# Designing a minibinder against a DUF7674 family protein

The target is a DUF7674 family protein from Bacillales.

Target sequence: MIQKHEVIDLFLSACPSYKERWLHFVSETYDDSEEHLPYIDVSDFAQHVDELYQQQKLTEFPMIFEVLEMLHINGDDYVKELTTIGFLESLQVVKFQAQLNI

Starting binder: MITEEELEELIEEVEEEVEEAGLSSKEKKFLGNKIRSLAESGAYSKEEIREIARRIIRAMREAAQ

Predicted structure:
């Protein structure tokens, strides 16, 4: 099963445009020795996805949705909840819930 | 629709629950911001926002164990 610290790397692979924002976010949010907090990380990614949607930059969305489906199906209990209430709730659920059939 | 007074009461309530759960100040700030964002969207009642926040707190506590 997919575990909580694997999640952000999967999103980075699906959404290469997030990489620059991710590096900036990490530098502002964590000290070098600090363990990452998955709900905070995933919320920042969700904001990037929302901005892509508002700018109509949708080319990465198919792979992002593939990752979301994989996390929902193959994630452990923590990852399944992180995907729903961590990621999707950060996107104003109405915009994306209709697309994800979740 | 939630009023500003109801929103502030809800944020305080949730922040107390985060502290009681032993979660970090970063997690407290995150939940306060999330509650405000959900309320400002206009899509959620006060009770729905409270339930969402409590689900997140529970998930964060279980991960810490």
């Amino acid at each position: 099963m997919i575990q909580k610290h694997e999640v952000i790397d999967l999103f980075l692979s699906a959404c290469p445009s997030y990489k620059e924002r991710w590096l900036h976010f990490v530098s502002e949010t964590y000290d070098d020795s600090e363990e990452h907090l998955p709900y905070i990380d995933v919320s920042d990614f969700a904001q990037h996805v929302d901005e892509l949607y508002q700018q109509q930059k949708l080319t990465e969305f198919p792979m992002i949705f593939e990752v979301l489906e994989m996390l929902h199906i193959n994630g452990d209990d923590y990852v399944k909840e992180l995907t729903t209430i961590g990621f999707l709730e950060s996107l104003q659920v109405v915009k994306f819930q209709a697309q994800l059939n979740i | 629709m939630i009023t500003e007074e109801e929103l502030e009461e809800l944020i305080e309530e949730v922040e107390e629950e985060v502290e009681e759960a032993g979660l970090s100040s970063k997690e407290k700030k995150f939940l306060g911001n999330k509650i405000r964002s959900l309320a400002e969207s206009g899509a959620y009642s006060k009770e729905e926002i409270r339930e969402i926040a409590r689900r997140i707190i529970r998930a964060m506590r279980e991960a810490a164990q």

All structures and outcomes here are computed predictions, untested by experiment.

## 1. A59G

The first mutation removes the methyl group of A59, in the binder's third helix. The starting design cannot be placed reliably on the target, so A59 has no assignable contacts.

The variant is predicted to bind better and becomes the running best. The backbone of G59 hydrogen-bonds to target Y78. Having no side chain probably lets the helix approach closely enough to make this bond.

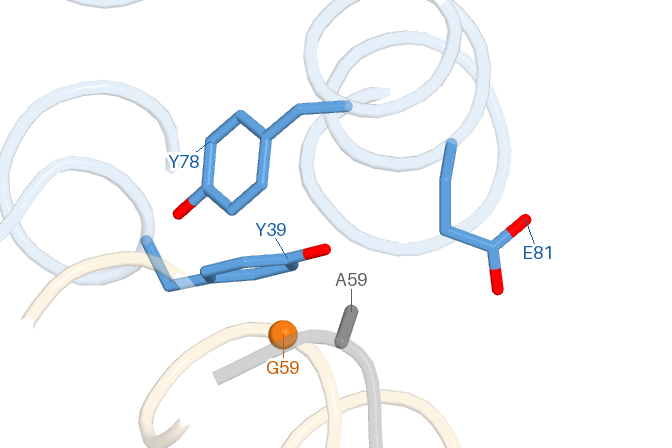
A59G near target Y39, Y78 and E81, with the old side chain in gray, the new residue in orange and target residues in blue. Each close-up shows one of several predicted models, with close polar atoms joined by dashes; some don't hold up in repeat predictions, and the text doesn't count them.

## 2. I52K+G59S+A63W

Along helix 3, I52 rests against target I85 and E89, G59 bonds to target Y78, and A63 touches target K4 and Y78.

These mutations are expected to hurt and are dropped. K52 forms a salt bridge with target E89 but leaves I85, S59 bonds to target Y39 instead of Y78, and W63 retains only target Y78. Added bulk may disturb the helix's close fit, though no single mutation can be blamed.

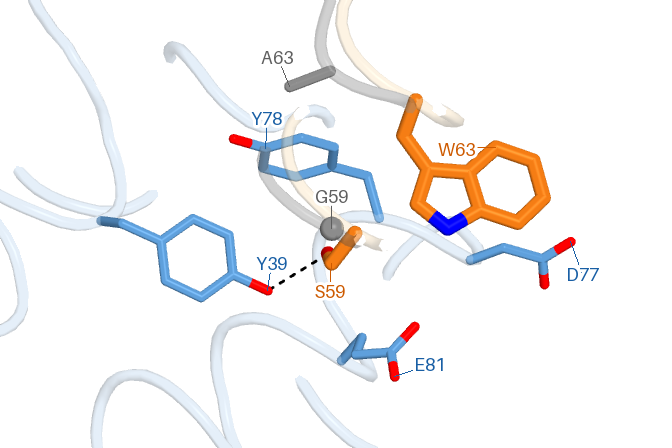
A63W and G59S near target Y39, D77, Y78 and E81, with the old binder overlaid on the new pose.

## 3. M60Q

M60, also in helix 3, lies against target Y39. Glutamine is similar in length but ends in a polar amide.

The change is predicted to boost binding and is kept. Q60 still meets target Y39, and binder F30 now joins it there, while binder A63 loses target Y78. An amide may suit the partly polar surroundings of a tyrosine, although no new hydrogen bond appears.

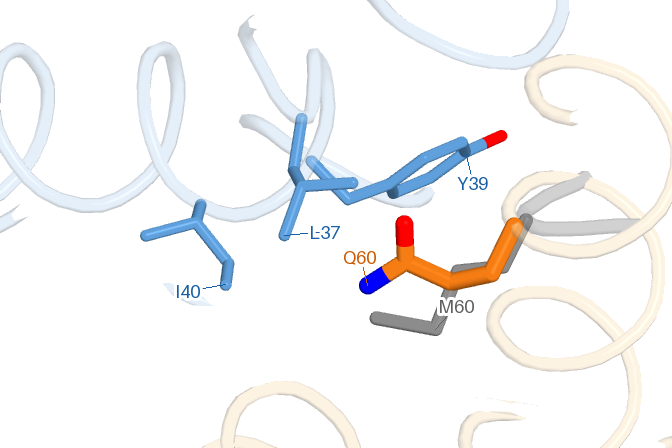
M60Q beside target L37, Y39 and I40.

## 4. E27A

E27, in the binder's second helix, leans on target L37. Alanine removes its charge and most of its length.

This variant is predicted to bind worse, so E27 stays. A27 only grazes target L37 and I40, and neighboring binder K26 also loses its contact with L37. Looser packing around that leucine may contribute, as may the loss of a polar group.

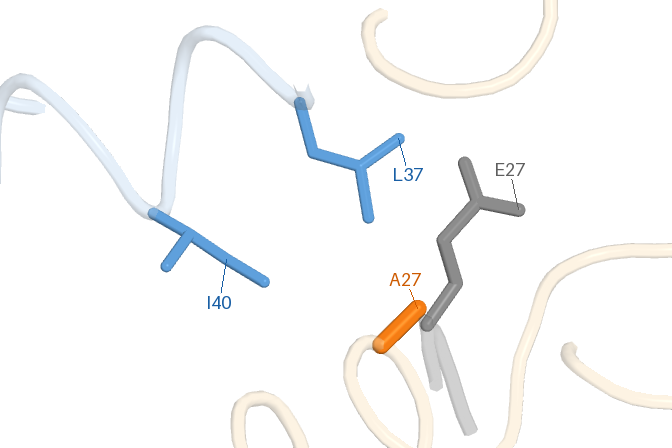
E27A beside target L37 and I40.

## 5. R55K

R55, in helix 3, forms a salt bridge with target E81 and lies against target I85. Lysine carries the same charge on a different end group.

The swap is predicted to diminish binding sharply and is rejected. The binder no longer has a reliable placement. Charge alone is apparently insufficient: the site probably needs arginine's reach or its flat guanidinium group, which can donate several hydrogen bonds.

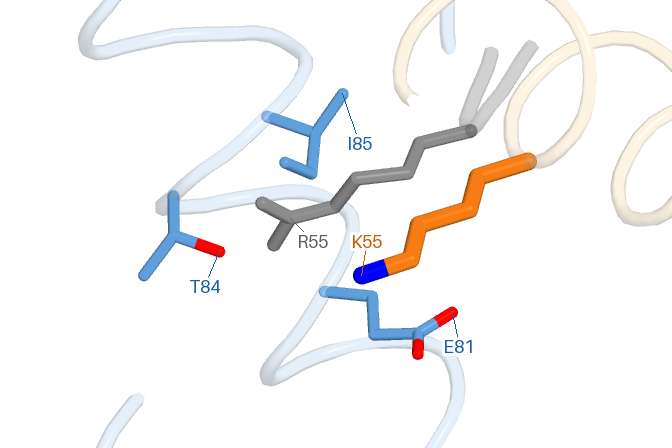
R55K near target E81, T84 and I85.

## 6. N33K+Y44R

N33, in helix 2, has no consistent partner on the target. Y44, in the loop that follows, brushes target E89.

The pair is expected to help, and both enter the running best. R44 forms a salt bridge with target E89, K33 makes no stable contact, and binder I52 loses target I85. The new charge pair is the likeliest explanation, but the two mutations are not tested separately.

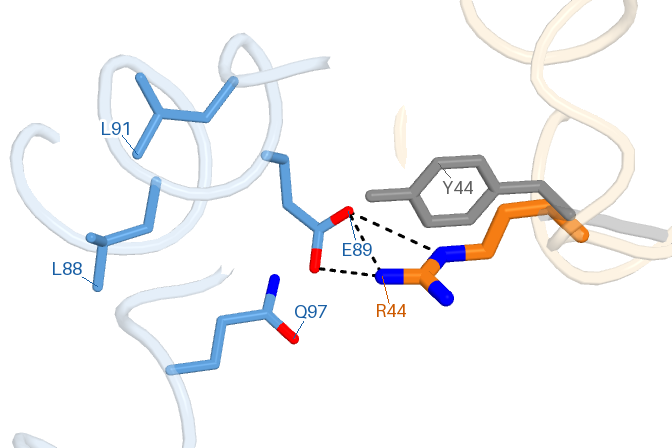
Y44R near target L88, E89, L91 and Q97.

## 7. S41T+A43Q

S41 and A43 share the binder's loop with R44, and neither touches the target consistently.

The variant is predicted to bind better, and both mutations carry forward. T41 lightly touches target Q92, while Q43 finds no steady partner. In helix 2, K34 gains a hydrogen bond to target S43, and S37 a backbone hydrogen bond to target Q92. The benefit may be indirect, with the altered loop helping to seat the adjoining helix.

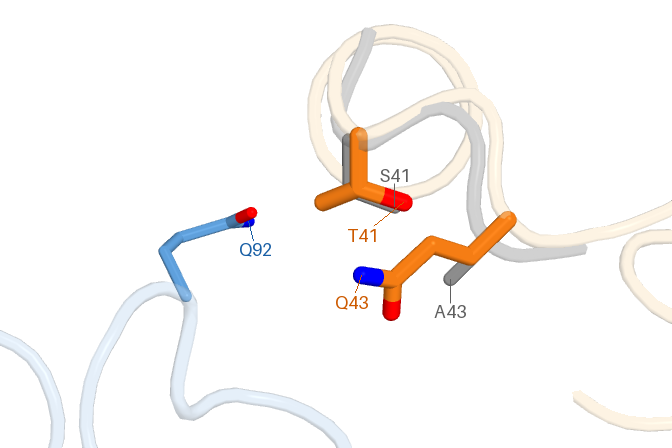
S41T and A43Q near target Q92.

## 8. G59A+E62V

Both helix 3 residues engage target Y78, G59 through its backbone hydrogen bond and E62 through packing.

Together the mutations are expected to hurt badly, and the running best stands. A59 presses against target Y39 and Y78 without the hydrogen bond, and V62 makes no lasting contact. Helix 2 also loses its bonds to target S43 and Q92. Given variant 1, even a methyl group at position 59 probably obstructs the fit, though E62V may share the blame.

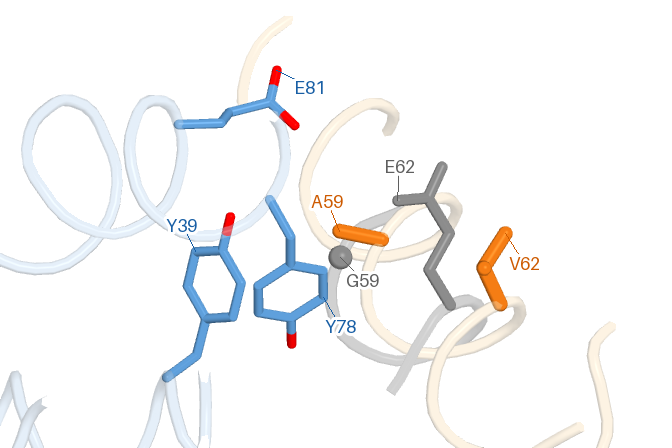
G59A and E62V near target Y39, Y78 and E81.

## 9. F30M+T41L

F30, in helix 2, sets its ring against target Y39, I40 and S43. T41, in the loop, just reaches target Q92.

This variant is predicted to bind far worse and is discarded. M30 keeps target Y39 and I40 but loses S43. L41 packs more fully against target Q92, yet the helix 2 hydrogen bonds to target S43 and Q92 disappear. A flexible methionine may support the helix less well than a rigid ring, although the loop mutation could also matter.

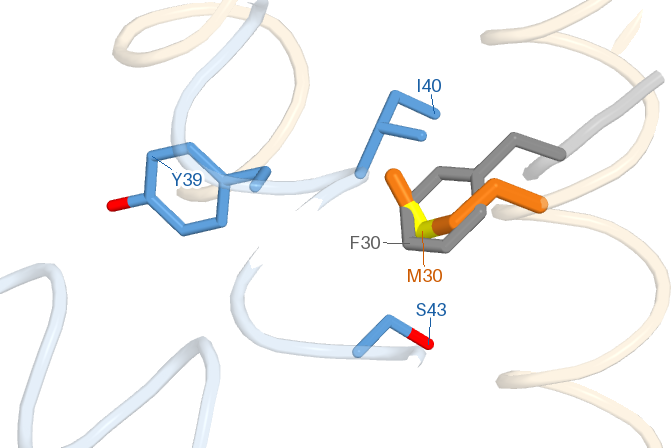
F30M beside target Y39, I40 and S43.

## 10. F30I+L38A

Here a branched aliphatic side chain replaces the F30 ring that covers target Y39, I40 and S43. Farther along helix 2, L38, which skims target E89, is shortened.

The pair is predicted to diminish binding greatly, and neither is kept. No dependable pose remains from which to read contacts. Since L38 contributes little direct contact, losing the ring is the more plausible cause, but L38A might also weaken the binder's own fold.

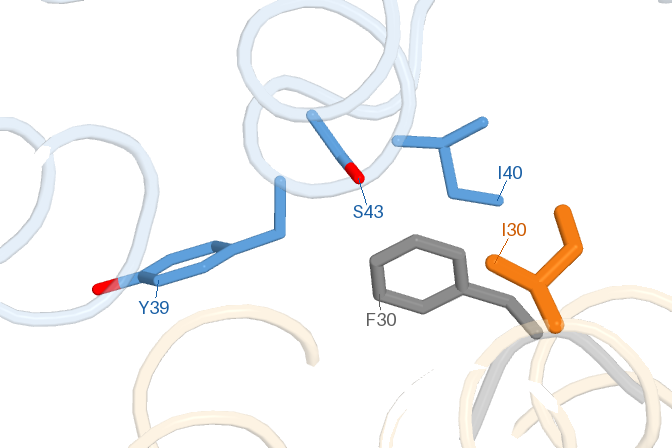
F30I near target Y39, I40 and S43, with the variant overlaid on the earlier design's pose.

## 11. K34Q

K34, in helix 2, hydrogen-bonds to target S43 and S90. Glutamine is also long and polar, but uncharged.

Predicted binding is about the same, so the running best retains K34. Q34 bonds to both serines, while binder Q43 gains contact with target V94 and binder S37 loses its backbone bond to target Q92. The serines appear to need a hydrogen-bond partner more than a positive charge.

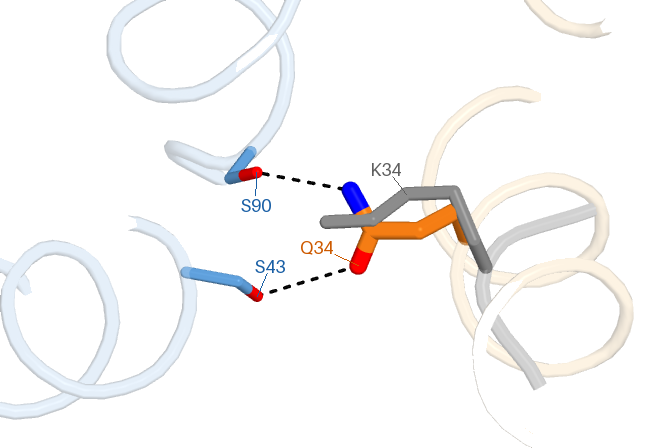
K34Q beside target S43 and S90.

## 12. K26Q+R55Y

K26, in helix 2, forms a salt bridge with target E34, bonds to the backbone of target T29, and lies along target T29, L37 and I40. R55 pairs with target E81 and touches target I85.

Replacing both is expected to hurt severely, and the variant is set aside. Its position on the target becomes uncertain. Neither new residue can form a salt bridge, which is a likely cause. Because changing R55 alone is so costly in variant 5, the effect of K26Q remains unknown.

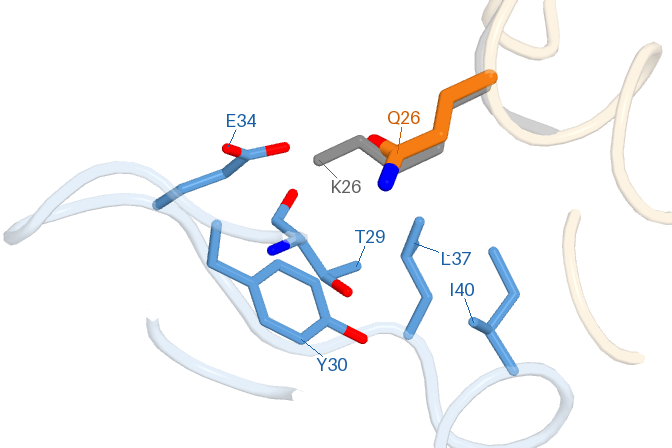
K26Q near target T29, Y30, E34, L37 and I40, with the variant overlaid on the earlier design's pose.

## 13. R55N+G59M

This variant shortens R55, the partner of target E81 and I85, and adds a long side chain at G59, whose backbone bonds to target Y78.

It is predicted to bind much worse and is not retained. M59 touches target Y39, Y78, E81, L82 and I85, but N55 only grazes target I85 and E89. The binder shifts, breaking its K34 bond to target S90 and its R44 salt bridge to target E89. Methionine may act as a wedge just as the arginine anchor is removed, so extensive contact at one residue need not mean a better interface.

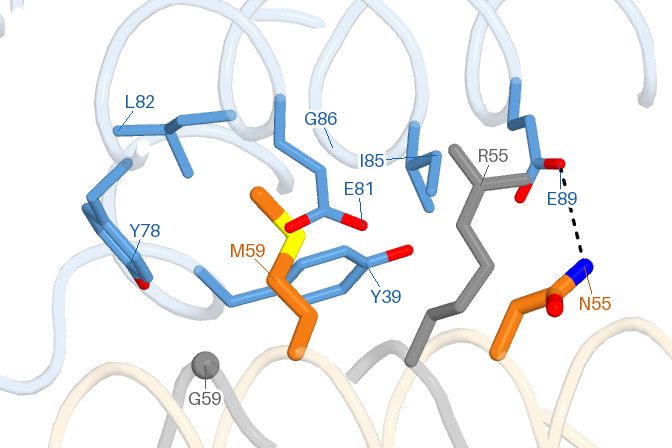
G59M and R55N amid target Y39, Y78, E81, L82, I85 and E89.

## 14. L38F

L38, in helix 2, makes only glancing contact with target E89. Phenylalanine offers a larger hydrophobic surface.

The mutation is expected to make little difference, and L38 stays. F38 does pack against target E89, but a nonpolar ring probably gains little from lying beside a charged carboxylate.

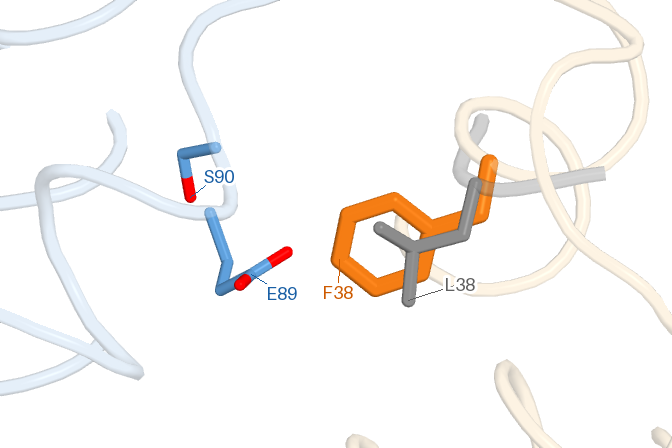
L38F beside target E89 and S90.

## 15. I2V+E27N+I56M

I2, near the binder's N terminus, has no regular target contact. E27 rests on target L37, and I56, in helix 3, sits against target Y39 and I85.

The combination is predicted to boost binding and becomes the running best. V2 remains without a partner, N27 brushes target L37 and I40, and M56 keeps both of isoleucine's partners. Binder Q60 now packs against target L37 and Y39 and bonds to the Y39 backbone. Unbranched methionine may let helix 3 settle more snugly, though no mutation is isolated. N27 touches as lightly as A27 in variant 4, so either its polarity matters or the other changes compensate.

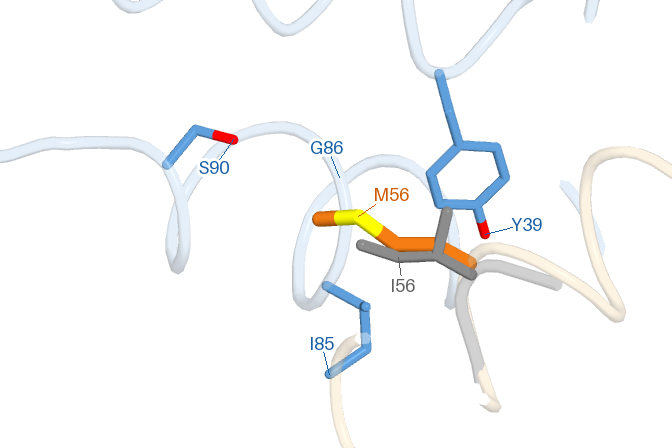
I56M near target Y39, I85, G86 and S90.

## 16. F30V

F30, which contacts target Y39, I40 and S43, now changes alone to the smaller valine.

The variant is predicted to bind far worse, so F30 remains. V30 reaches only target I40, and the helix 2 bonds to target S43 and Q92 are lost. New bonds from binder K33 to target Q47 and from binder K34 to the target I85 backbone do not compensate. Together with variants 9 and 10, this suggests that the broad ring both covers the patch and positions the helix.

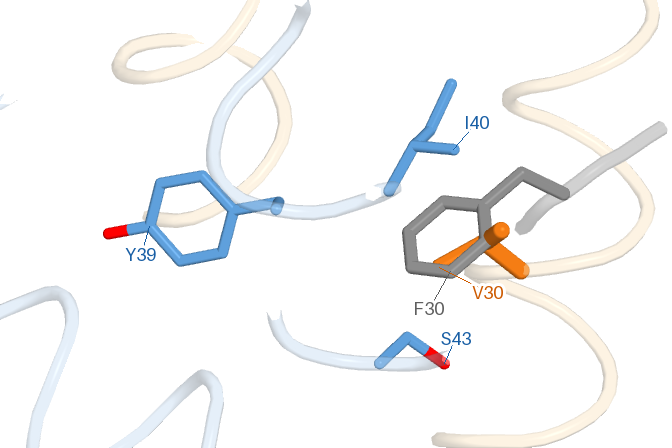
F30V beside target Y39, I40 and S43.

## 17. K34M+I52R+Q60M

K34 bonds to target S43 and S90, and I52 touches target E89. Q60 lies against target L37 and Y39 and bonds to the Y39 backbone.

These mutations are expected to hurt greatly and are dropped. The binder cannot be placed with confidence, so contacts offer no explanation. Methionine cannot replace the hydrogen-bond donors at positions 34 and 60, and Q60M reverses the gain of variant 3, but R52 may also contribute.

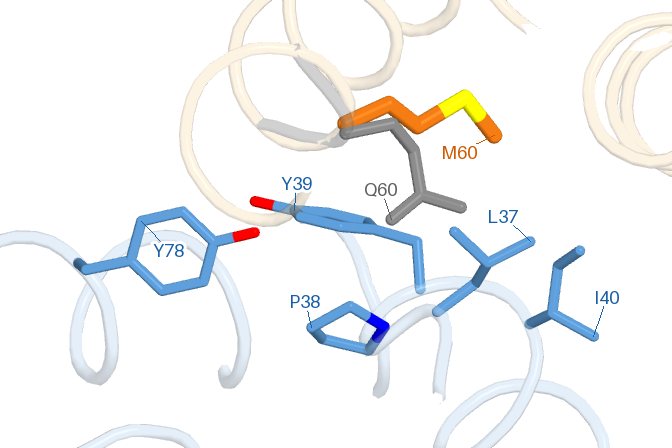
Q60M near target L37, P38, Y39, I40 and Y78, with the variant overlaid on the earlier design's pose.

## The final design and the target's preferences

The overall best is variant 15, which carries I2V+E27N+N33K+S41T+A43Q+Y44R+I56M+A59G+M60Q. It is predicted to bind far better than the start, with a confidently modelled interface.

Final binder: MVTEEELEELIEEVEEEVEEAGLSSKNKKFLGKKIRSLAETGQRSKEEIREIARRMIRGQREAAQ

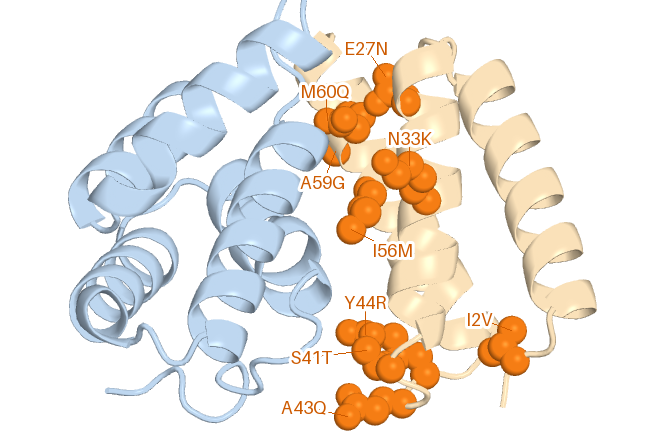
The final complex, with the target in pale blue, the binder in pale orange and side chains that differ from the start as orange spheres.

The predictions favor two binder helices fitted closely around target Y39, I40 and I85. Helix 2 supplies the aromatic F30, while helix 3 supplies a hydrophobic residue at 56 and a glutamine at 60 that can both pack and hydrogen-bond. Glycine at 59 appears to let that helix approach target Y78, with binder E62 and A63 packing nearby.

Around this center, the predictions favor positive side chains facing the target's glutamates: K26 with target E34, R44 with target E89, and R55 with target E81. Position 34 suits a long hydrogen-bond donor, lysine or glutamine, for target S43 and S90, while binder S37 and T41 engage target Q92.

The clearest things to avoid, by these predictions, are a side chain at 59, a smaller aliphatic residue at 30 and the replacement of R55, even by lysine. Alanine at 27 is also disfavored, and extra bulk at 38 brings no expected gain.